The target is S-adenosylmethionine tRNA ribosyltransferase from Rhodobacterales.

Target sequence: MSPPRDRIAEEILRQCHARGRGKTICPSEVARALADEWRALMPEVRDVARGLAEEGRIAVYRKGEVVSDHDTGGVIRLGLPPG

Starting nanobody, numbered sequentially along the chain: QVQLQESGGGLVQPGGSLRLSCIASGRTSDIVQVGWFRQVPGKERTFVSGIYIDDGSTYYVNSVKGRFTISRDRAKNTVYLQMNSLKPEDTAVYYCAAEVLLSVSLYWGQGTQVTVSS

All structures and binding outcomes here are computed predictions, not measurements.

## Step 1: S57D, Y59I, E99I, L102D

Computed against the starting design, the first baseline, the combination of S57D, Y59I, E99I and L102D is strongly negative for binding. In the baseline, binder Ser57 and Tyr59 in CDR2 rest against target Arg21 and Pro81, respectively. In CDR3, Glu99 forms a salt bridge with target Arg57 and a hydrogen bond to target His17, while Leu102 lies against target Arg14.

The variant cannot be placed reliably on the target, so its contacts are unknown and no single substitution can be blamed. None is kept.

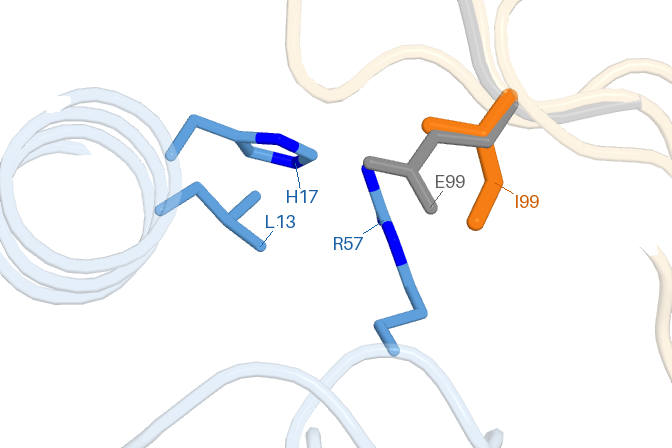
E99I is shown near target Leu13, His17 and Arg57, with the variant laid onto the earlier pose, the old side chain gray, the new one orange and target residues blue. Here and below, any dashes link polar atoms that lie close in one sampled model; the text goes by what most predictions agree on, which may be fewer bonds.

## Step 2: V32L

With V32L, predicted binding deteriorates versus the baseline. Binder Val32, in CDR1, only grazes target His17, and the leucine variant has no dependable pose. The longer side chain may fit less well within the binder's own loop, but the contacts do not explain the loss. Val32 stays.

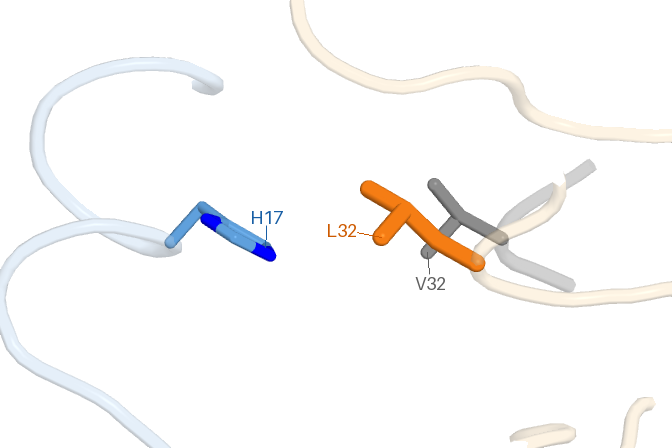
V32L is shown beside target His17.

## Step 3: S57T

The predicted effect of S57T is favorable for binding. Binder Ser57 lies against target Arg21, a loop residue. Threonine keeps that contact and adds a hydrogen bond to the same arginine, while binder Tyr52 gains a hydrogen bond to the backbone of target Arg57.

Threonine's extra methyl group makes it branched near the backbone, which may help CDR2 settle against the target. The gain could therefore come from shape as well as hydrogen bonding. S57T enters the baseline.

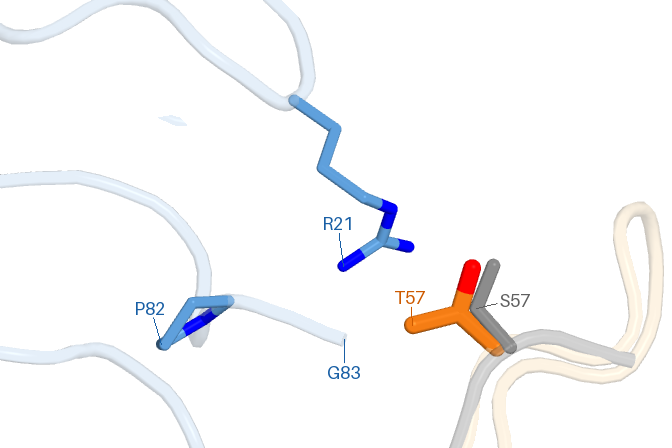
S57T is shown with target Arg21, Pro82 and Gly83.

## Step 4: Q33I, D55E, L102I, L106M

Together, Q33I, D55E, L102I and L106M greatly weaken modelled binding to the target. Beforehand, binder Asp55 forms a salt bridge with target Arg21, and binder Leu106 leans on target Arg57. Binder Gln33 has only marginal contact with target Gly56 and Arg57, as does binder Leu102 with target Glu10 and Arg14.

No trustworthy pose emerges for the variant. Q33I removes a polar group, and the other substitutions alter reach or shape while keeping similar chemistry, but their effects cannot be separated here. The baseline is unchanged.

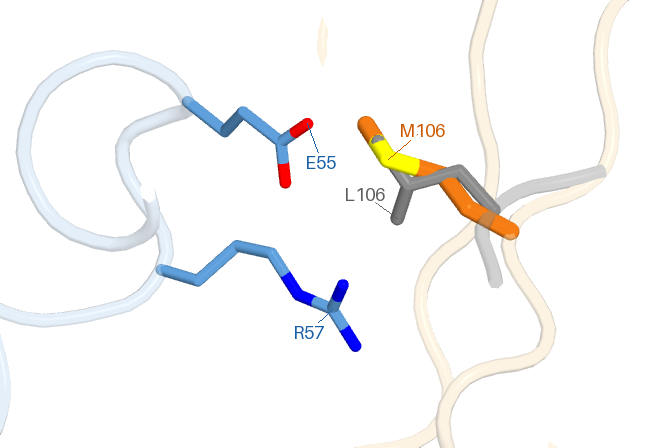
L106M is shown near target Glu55 and Arg57, with the variant laid onto the earlier pose.

## Step 5: Q33R

Variant Q33R shows a loss in predicted affinity. Where binder Gln33 only brushes target Gly56 and Arg57, arginine hydrogen-bonds to the Gly56 backbone and reaches target Pro81. The binder also shifts. Its Phe37 gains contact with target Gly56, and its Phe47 loses contact with target Glu55. Binder Tyr52 moves its hydrogen bond from the backbone of target Arg57 to that of target Pro81, and trades packing against Pro81 for target Gly83.

The long arginine seems to make its contacts at the expense of a better overall seating. Gln33 stays.

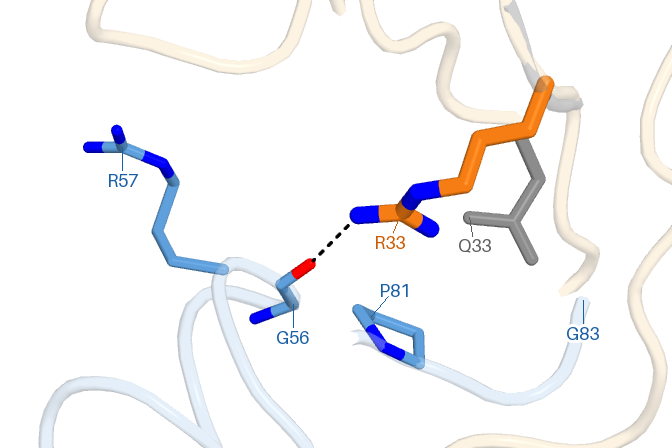
Q33R is shown with target Gly56, Arg57, Pro81 and Gly83, with the old binder laid onto the new pose.

## Step 6: V104A

The calculations indicate that V104A favors complex formation. Binder Val104, in CDR3, sits against a target helix at Asp6, Ala9 and Glu10, and its backbone hydrogen-bonds to target Arg57. Alanine gives up the Ala9 contact and keeps the rest.

Since less side chain does better, the space beside this helix is probably tight. A methyl group may let the loop sit comfortably while preserving the backbone bond. V104A is carried forward.

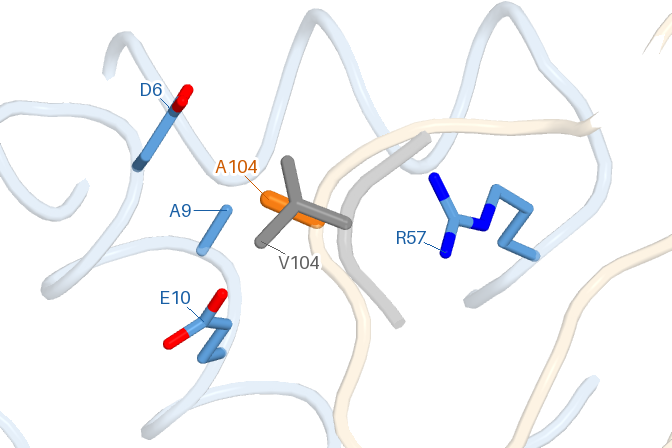
V104A is shown with target Asp6, Ala9, Glu10 and Arg57.

## Step 7: Y52F, T58S, S103T, L106R

Compared with the baseline, the set Y52F, T58S, S103T and L106R is computed to be strongly negative for binding. Binder Tyr52 contacts target Arg21 and Pro81 and hydrogen-bonds to the backbone of target Arg57. That arginine also bonds to the backbone of binder Ser103 and lies against binder Leu106. Binder Thr58 hardly reaches target Gly83.

The variant's placement is uncertain. L106R would bring a positive charge close to target Arg57, so repulsion is plausible, but this step does not isolate it. The set is dropped.

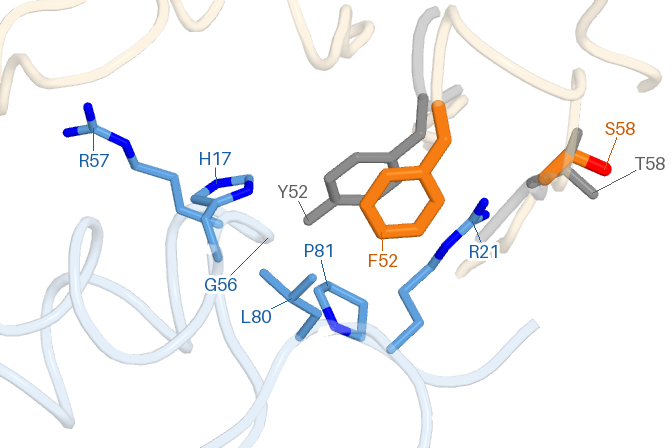
Y52F and T58S are shown with target His17, Arg21, Gly56, Arg57, Leu80 and Pro81.

## Step 8: E99Q

With E99Q, predicted binding improves over the baseline. Binder Glu99 has a salt bridge to target Arg57 and a hydrogen bond to target His17. Glutamine gives up both, but still lies against Arg57 and hydrogen-bonds to it. Nearby, binder Gln33 gains a hydrogen bond to the backbone of target Gly56 and contact with target Arg57, and binder Leu102 now meets target Leu13.

The salt bridge is thus dispensable in the model. Removing a charged group from water is costly, and a neutral amide of similar size may supply a polar contact more cheaply. E99Q joins the baseline.

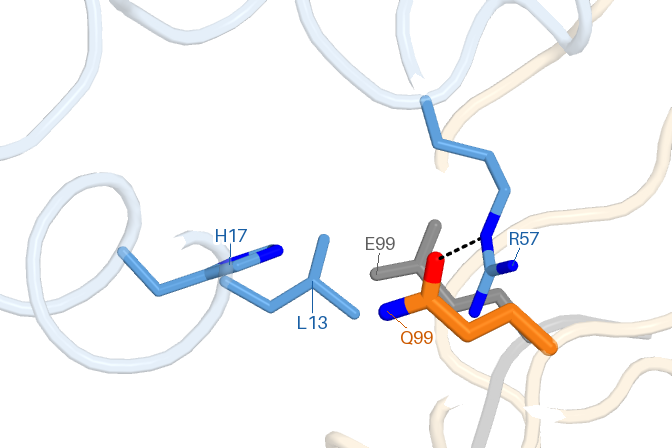
E99Q is shown with target Leu13, His17 and Arg57.

## Step 9: D55Q, T57S, Y59W, S105D

The joint effect of D55Q, T57S, Y59W and S105D is predicted to be highly unfavorable for binding. In the baseline, target Arg21 is held by a salt bridge from binder Asp55 and by a hydrogen bond and packing from binder Thr57. Binder Tyr59 rests on target Pro81, and binder Ser105 just skims target Arg57.

The variant yields no reliable pose. It removes a charge facing Arg21, reverses the helpful S57T and puts a larger ring beside Pro81. Any of these could contribute, and none of the four substitutions is kept.

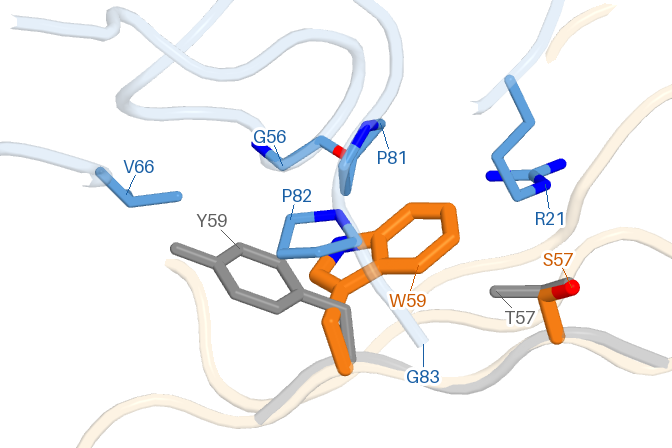
Y59W and T57S are shown near target Arg21, Gly56, Val66 and Pro81 to Gly83, with the variant laid onto the earlier pose.

## Step 10: L102Y

L102Y leaves modelled binding about as it is. Leucine and tyrosine at this binder position both lie along the target helix at Leu13, Arg14 and His17. Binder Gln99 gains contact with target Leu13, while binder Ala104 loses its packing and a backbone hydrogen bond with target Glu10. This face of the helix appears to have room for a ring without rewarding it. Leu102 stays.

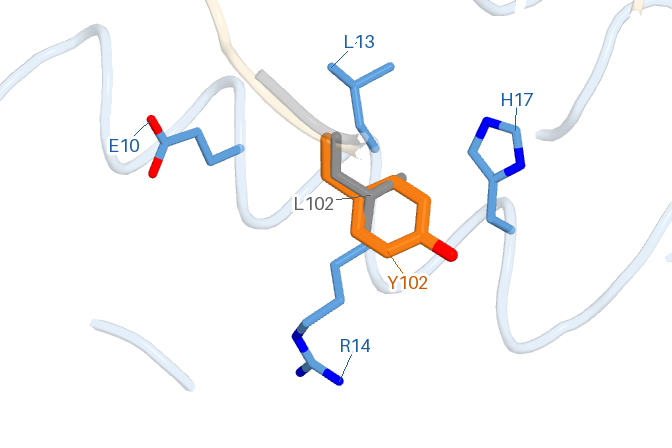
L102Y is shown with target Glu10, Leu13, Arg14 and His17.

## Step 11: Y52F, T57I, Y59I, S103A

The variant carrying Y52F, T57I, Y59I and S103A shows a gain in predicted affinity. Binder Phe52 keeps tyrosine's contacts with target Arg21 and Pro81, but loses contact with target His17 and the hydrogen bond to the backbone of target Arg57. Binder Ile57 stays against Arg21 without threonine's hydrogen bond, and binder Ile59 takes over the Pro81 contact. Binder Ala103 retains the bond to target Arg57, which uses the binder's backbone and needs no serine side chain. Elsewhere, binder Gln99 gains contact with target Leu13, and binder Ala104 loses its packing and backbone bond with target Glu10.

Each substitution removes a hydroxyl. Nonpolar side chains plausibly suit the proline ring and the hydrocarbon stretch of Arg21, though the credit belongs to the set as a whole. All four are carried forward.

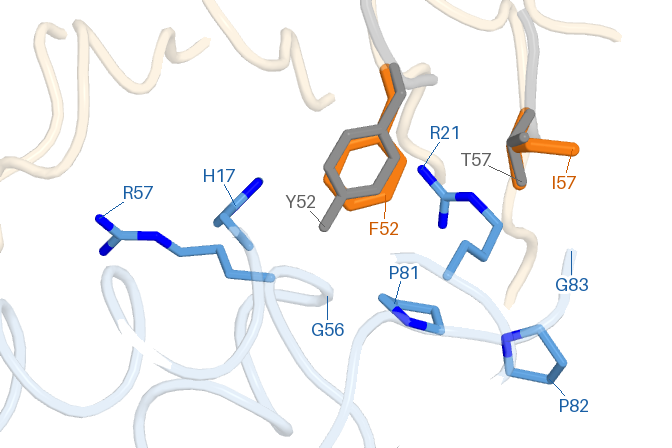
Y52F and T57I are shown with target His17, Arg21, Gly56, Arg57 and Pro81 to Gly83.

## Step 12: L106M

The calculations indicate that L106M is roughly neutral toward complex formation. Binder Leu106 lies against target Arg57, and the more flexible methionine keeps that contact while also reaching target Glu55. Either hydrophobic side chain seems adequate, which suggests that L106M alone does not account for the loss in step 4. The baseline keeps Leu106.

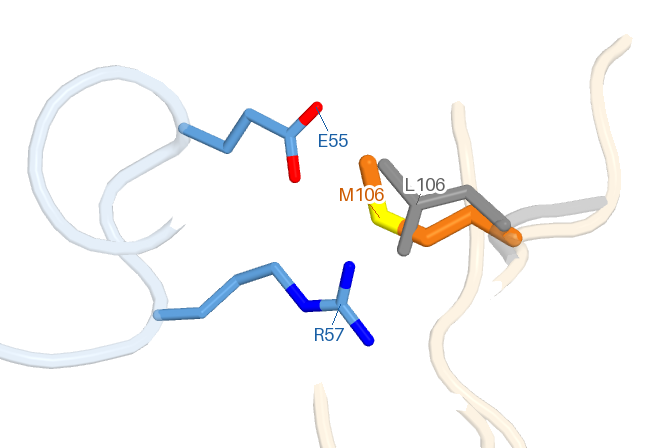
L106M is shown with target Glu55 and Arg57.

## Step 13: A104D

Computed against the baseline, A104D is strongly negative for binding. Binder Ala104 touches target Asp6 and bonds through its backbone to target Arg57, whereas the aspartate variant cannot be positioned with confidence. A likely reason is that it forces a larger, negatively charged group into a tight space near target Asp6 and Glu10, both acidic. Ala104 stays.

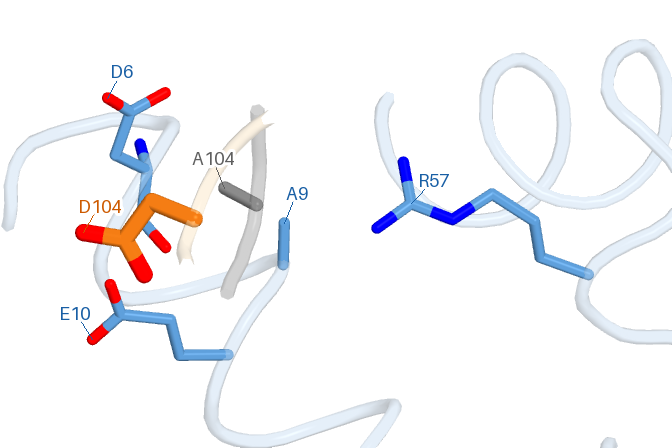
A104D is shown near target Asp6, Ala9, Glu10 and Arg57, with the variant laid onto the earlier pose.

## Step 14: A104L

With A104L, predicted binding deteriorates sharply versus the baseline. Binder Leu104 touches target Glu10 as well as Asp6, but lacks alanine's backbone hydrogen bond to target Arg57. Binder Gln33 also loses contact with that arginine, and binder Leu102 comes off target Leu13 and His17, with binder Val32 and Leu101 meeting His17 instead.

The added bulk appears to push CDR3 out of place, consistent with alanine's earlier advantage over valine. A104L is not kept.

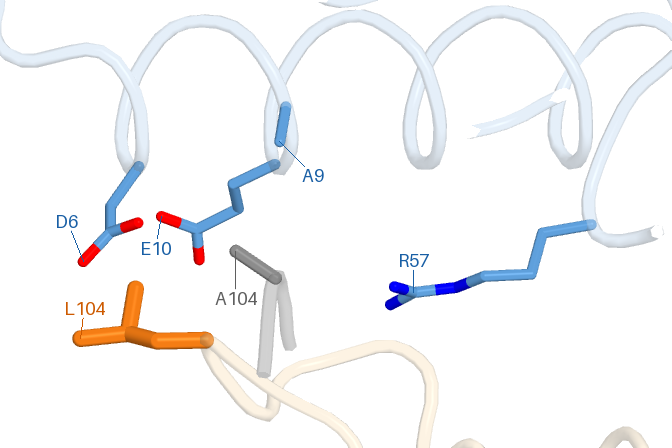
A104L is shown with target Asp6, Ala9, Glu10 and Arg57.

## Step 15: A104P

The modelled effect of A104P is highly unfavorable for binding. Binder Pro104 makes no lasting contact with the target, so alanine's contact with target Asp6 and backbone bond to target Arg57 both go. The pose shifts, and binder Gln99 no longer rests against that arginine.

Proline restricts backbone angles and has no amide hydrogen, so it probably disrupts the loop shape that this site requires. Ala104 remains in the baseline.

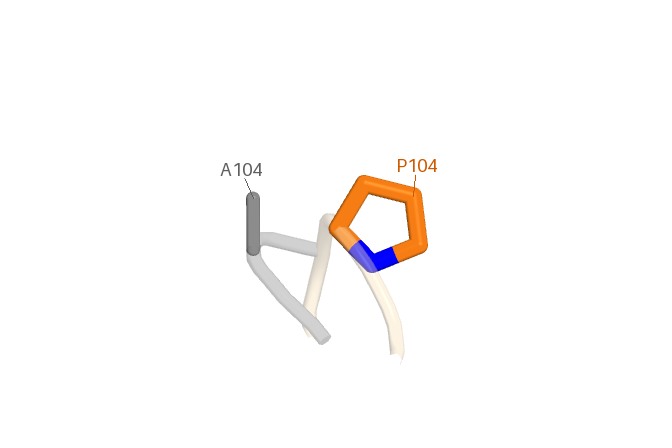
A104P is shown with the old binder laid onto the new pose and no target residue near enough to draw.

## Step 16: S105R

S105R leaves predicted binding essentially unchanged. Binder Ser105 makes only glancing contact with target Asp6 and Arg57, while arginine forms a salt bridge with Asp6. The pairing may lie where water competes with it, offering too little to offset the cost of ordering a long side chain. Ser105 stays.

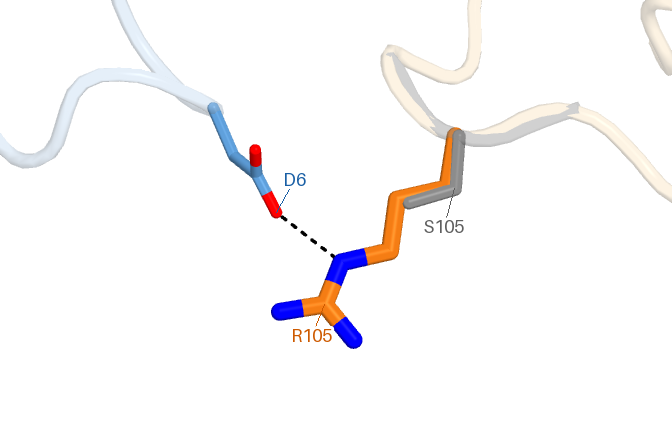
S105R is shown beside target Asp6.

## Step 17: S105D

Variant S105D shows no appreciable change in expected affinity. In place of serine's light contacts, binder Asp105 brings a like charge close to target Asp6. With neither attraction nor repulsion making much difference, binder position 105 appears peripheral, and S105D alone is unlikely to explain step 9. The substitution is not kept.

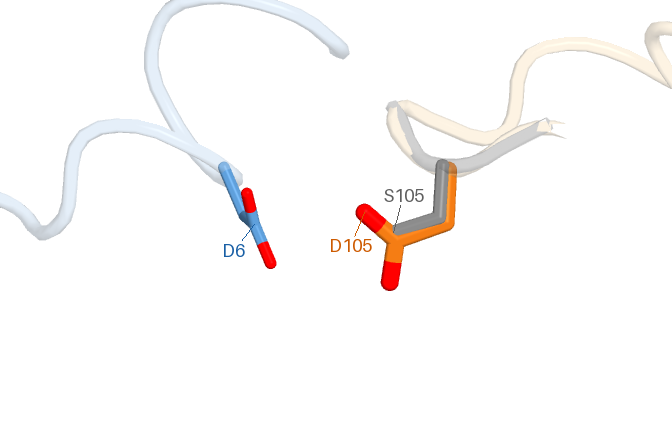
S105D is shown beside target Asp6.

## The resulting design and what the predictions favor

The best design is the baseline reached in step 11, which differs from the start by Y52F, S57I, Y59I, E99Q, S103A and V104A. It is predicted to bind far better than the starting nanobody, and its interface is modelled with confidence.

Final sequence: QVQLQESGGGLVQPGGSLRLSCIASGRTSDIVQVGWFRQVPGKERTFVSGIFIDDGITIYVNSVKGRFTISRDRAKNTVYLQMNSLKPEDTAVYYCAAQVLLAASLYWGQGTQVTVSS

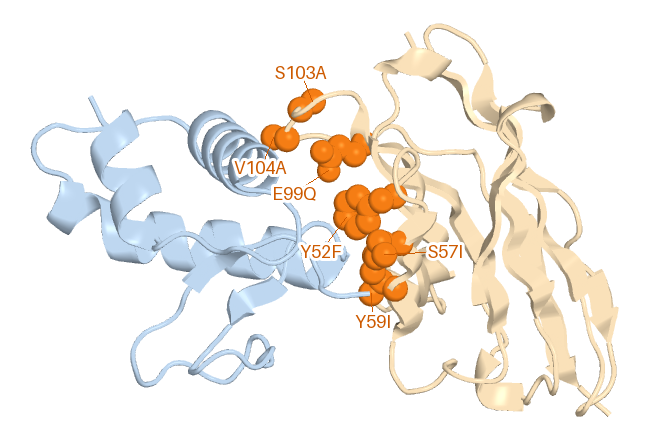
The whole final complex is shown with the target pale blue, the binder pale orange and the side chains that differ from the start as orange spheres.

The predictions favor a binder organized around target Arg57. The backbones of binder positions 103 and 104 hydrogen-bond to it, a neutral glutamine at 99 does better beside it than glutamate, and leucine or methionine at 106 lies against it. Binder Gln33 also touches this arginine and bonds to the backbone of target Gly56. The binder's framework residues Phe37 and Phe47 cover target Glu55, though neither is varied here.

At target Arg21 and Pro81, the favored arrangement is a nonpolar group of binder Phe52, Ile57 and Ile59, supported only as a set with Ala103. Binder Asp55 keeps its salt bridge to Arg21, but its importance is never tested alone. Along target Leu13, Arg14 and His17, binder position 102 accepts leucine or tyrosine, and binder position 105, near target Asp6, tolerates either charge.

The clearest predicted preference is for a small side chain at binder position 104, where alanine beats valine, and aspartate, leucine and proline are all heavily penalized. The predictions also argue against leucine at binder position 32 and arginine at 33. Across this site, they favor side chains that preserve the binder's seating and its CDR3 backbone bonds over larger ones that add contacts while disturbing that fit.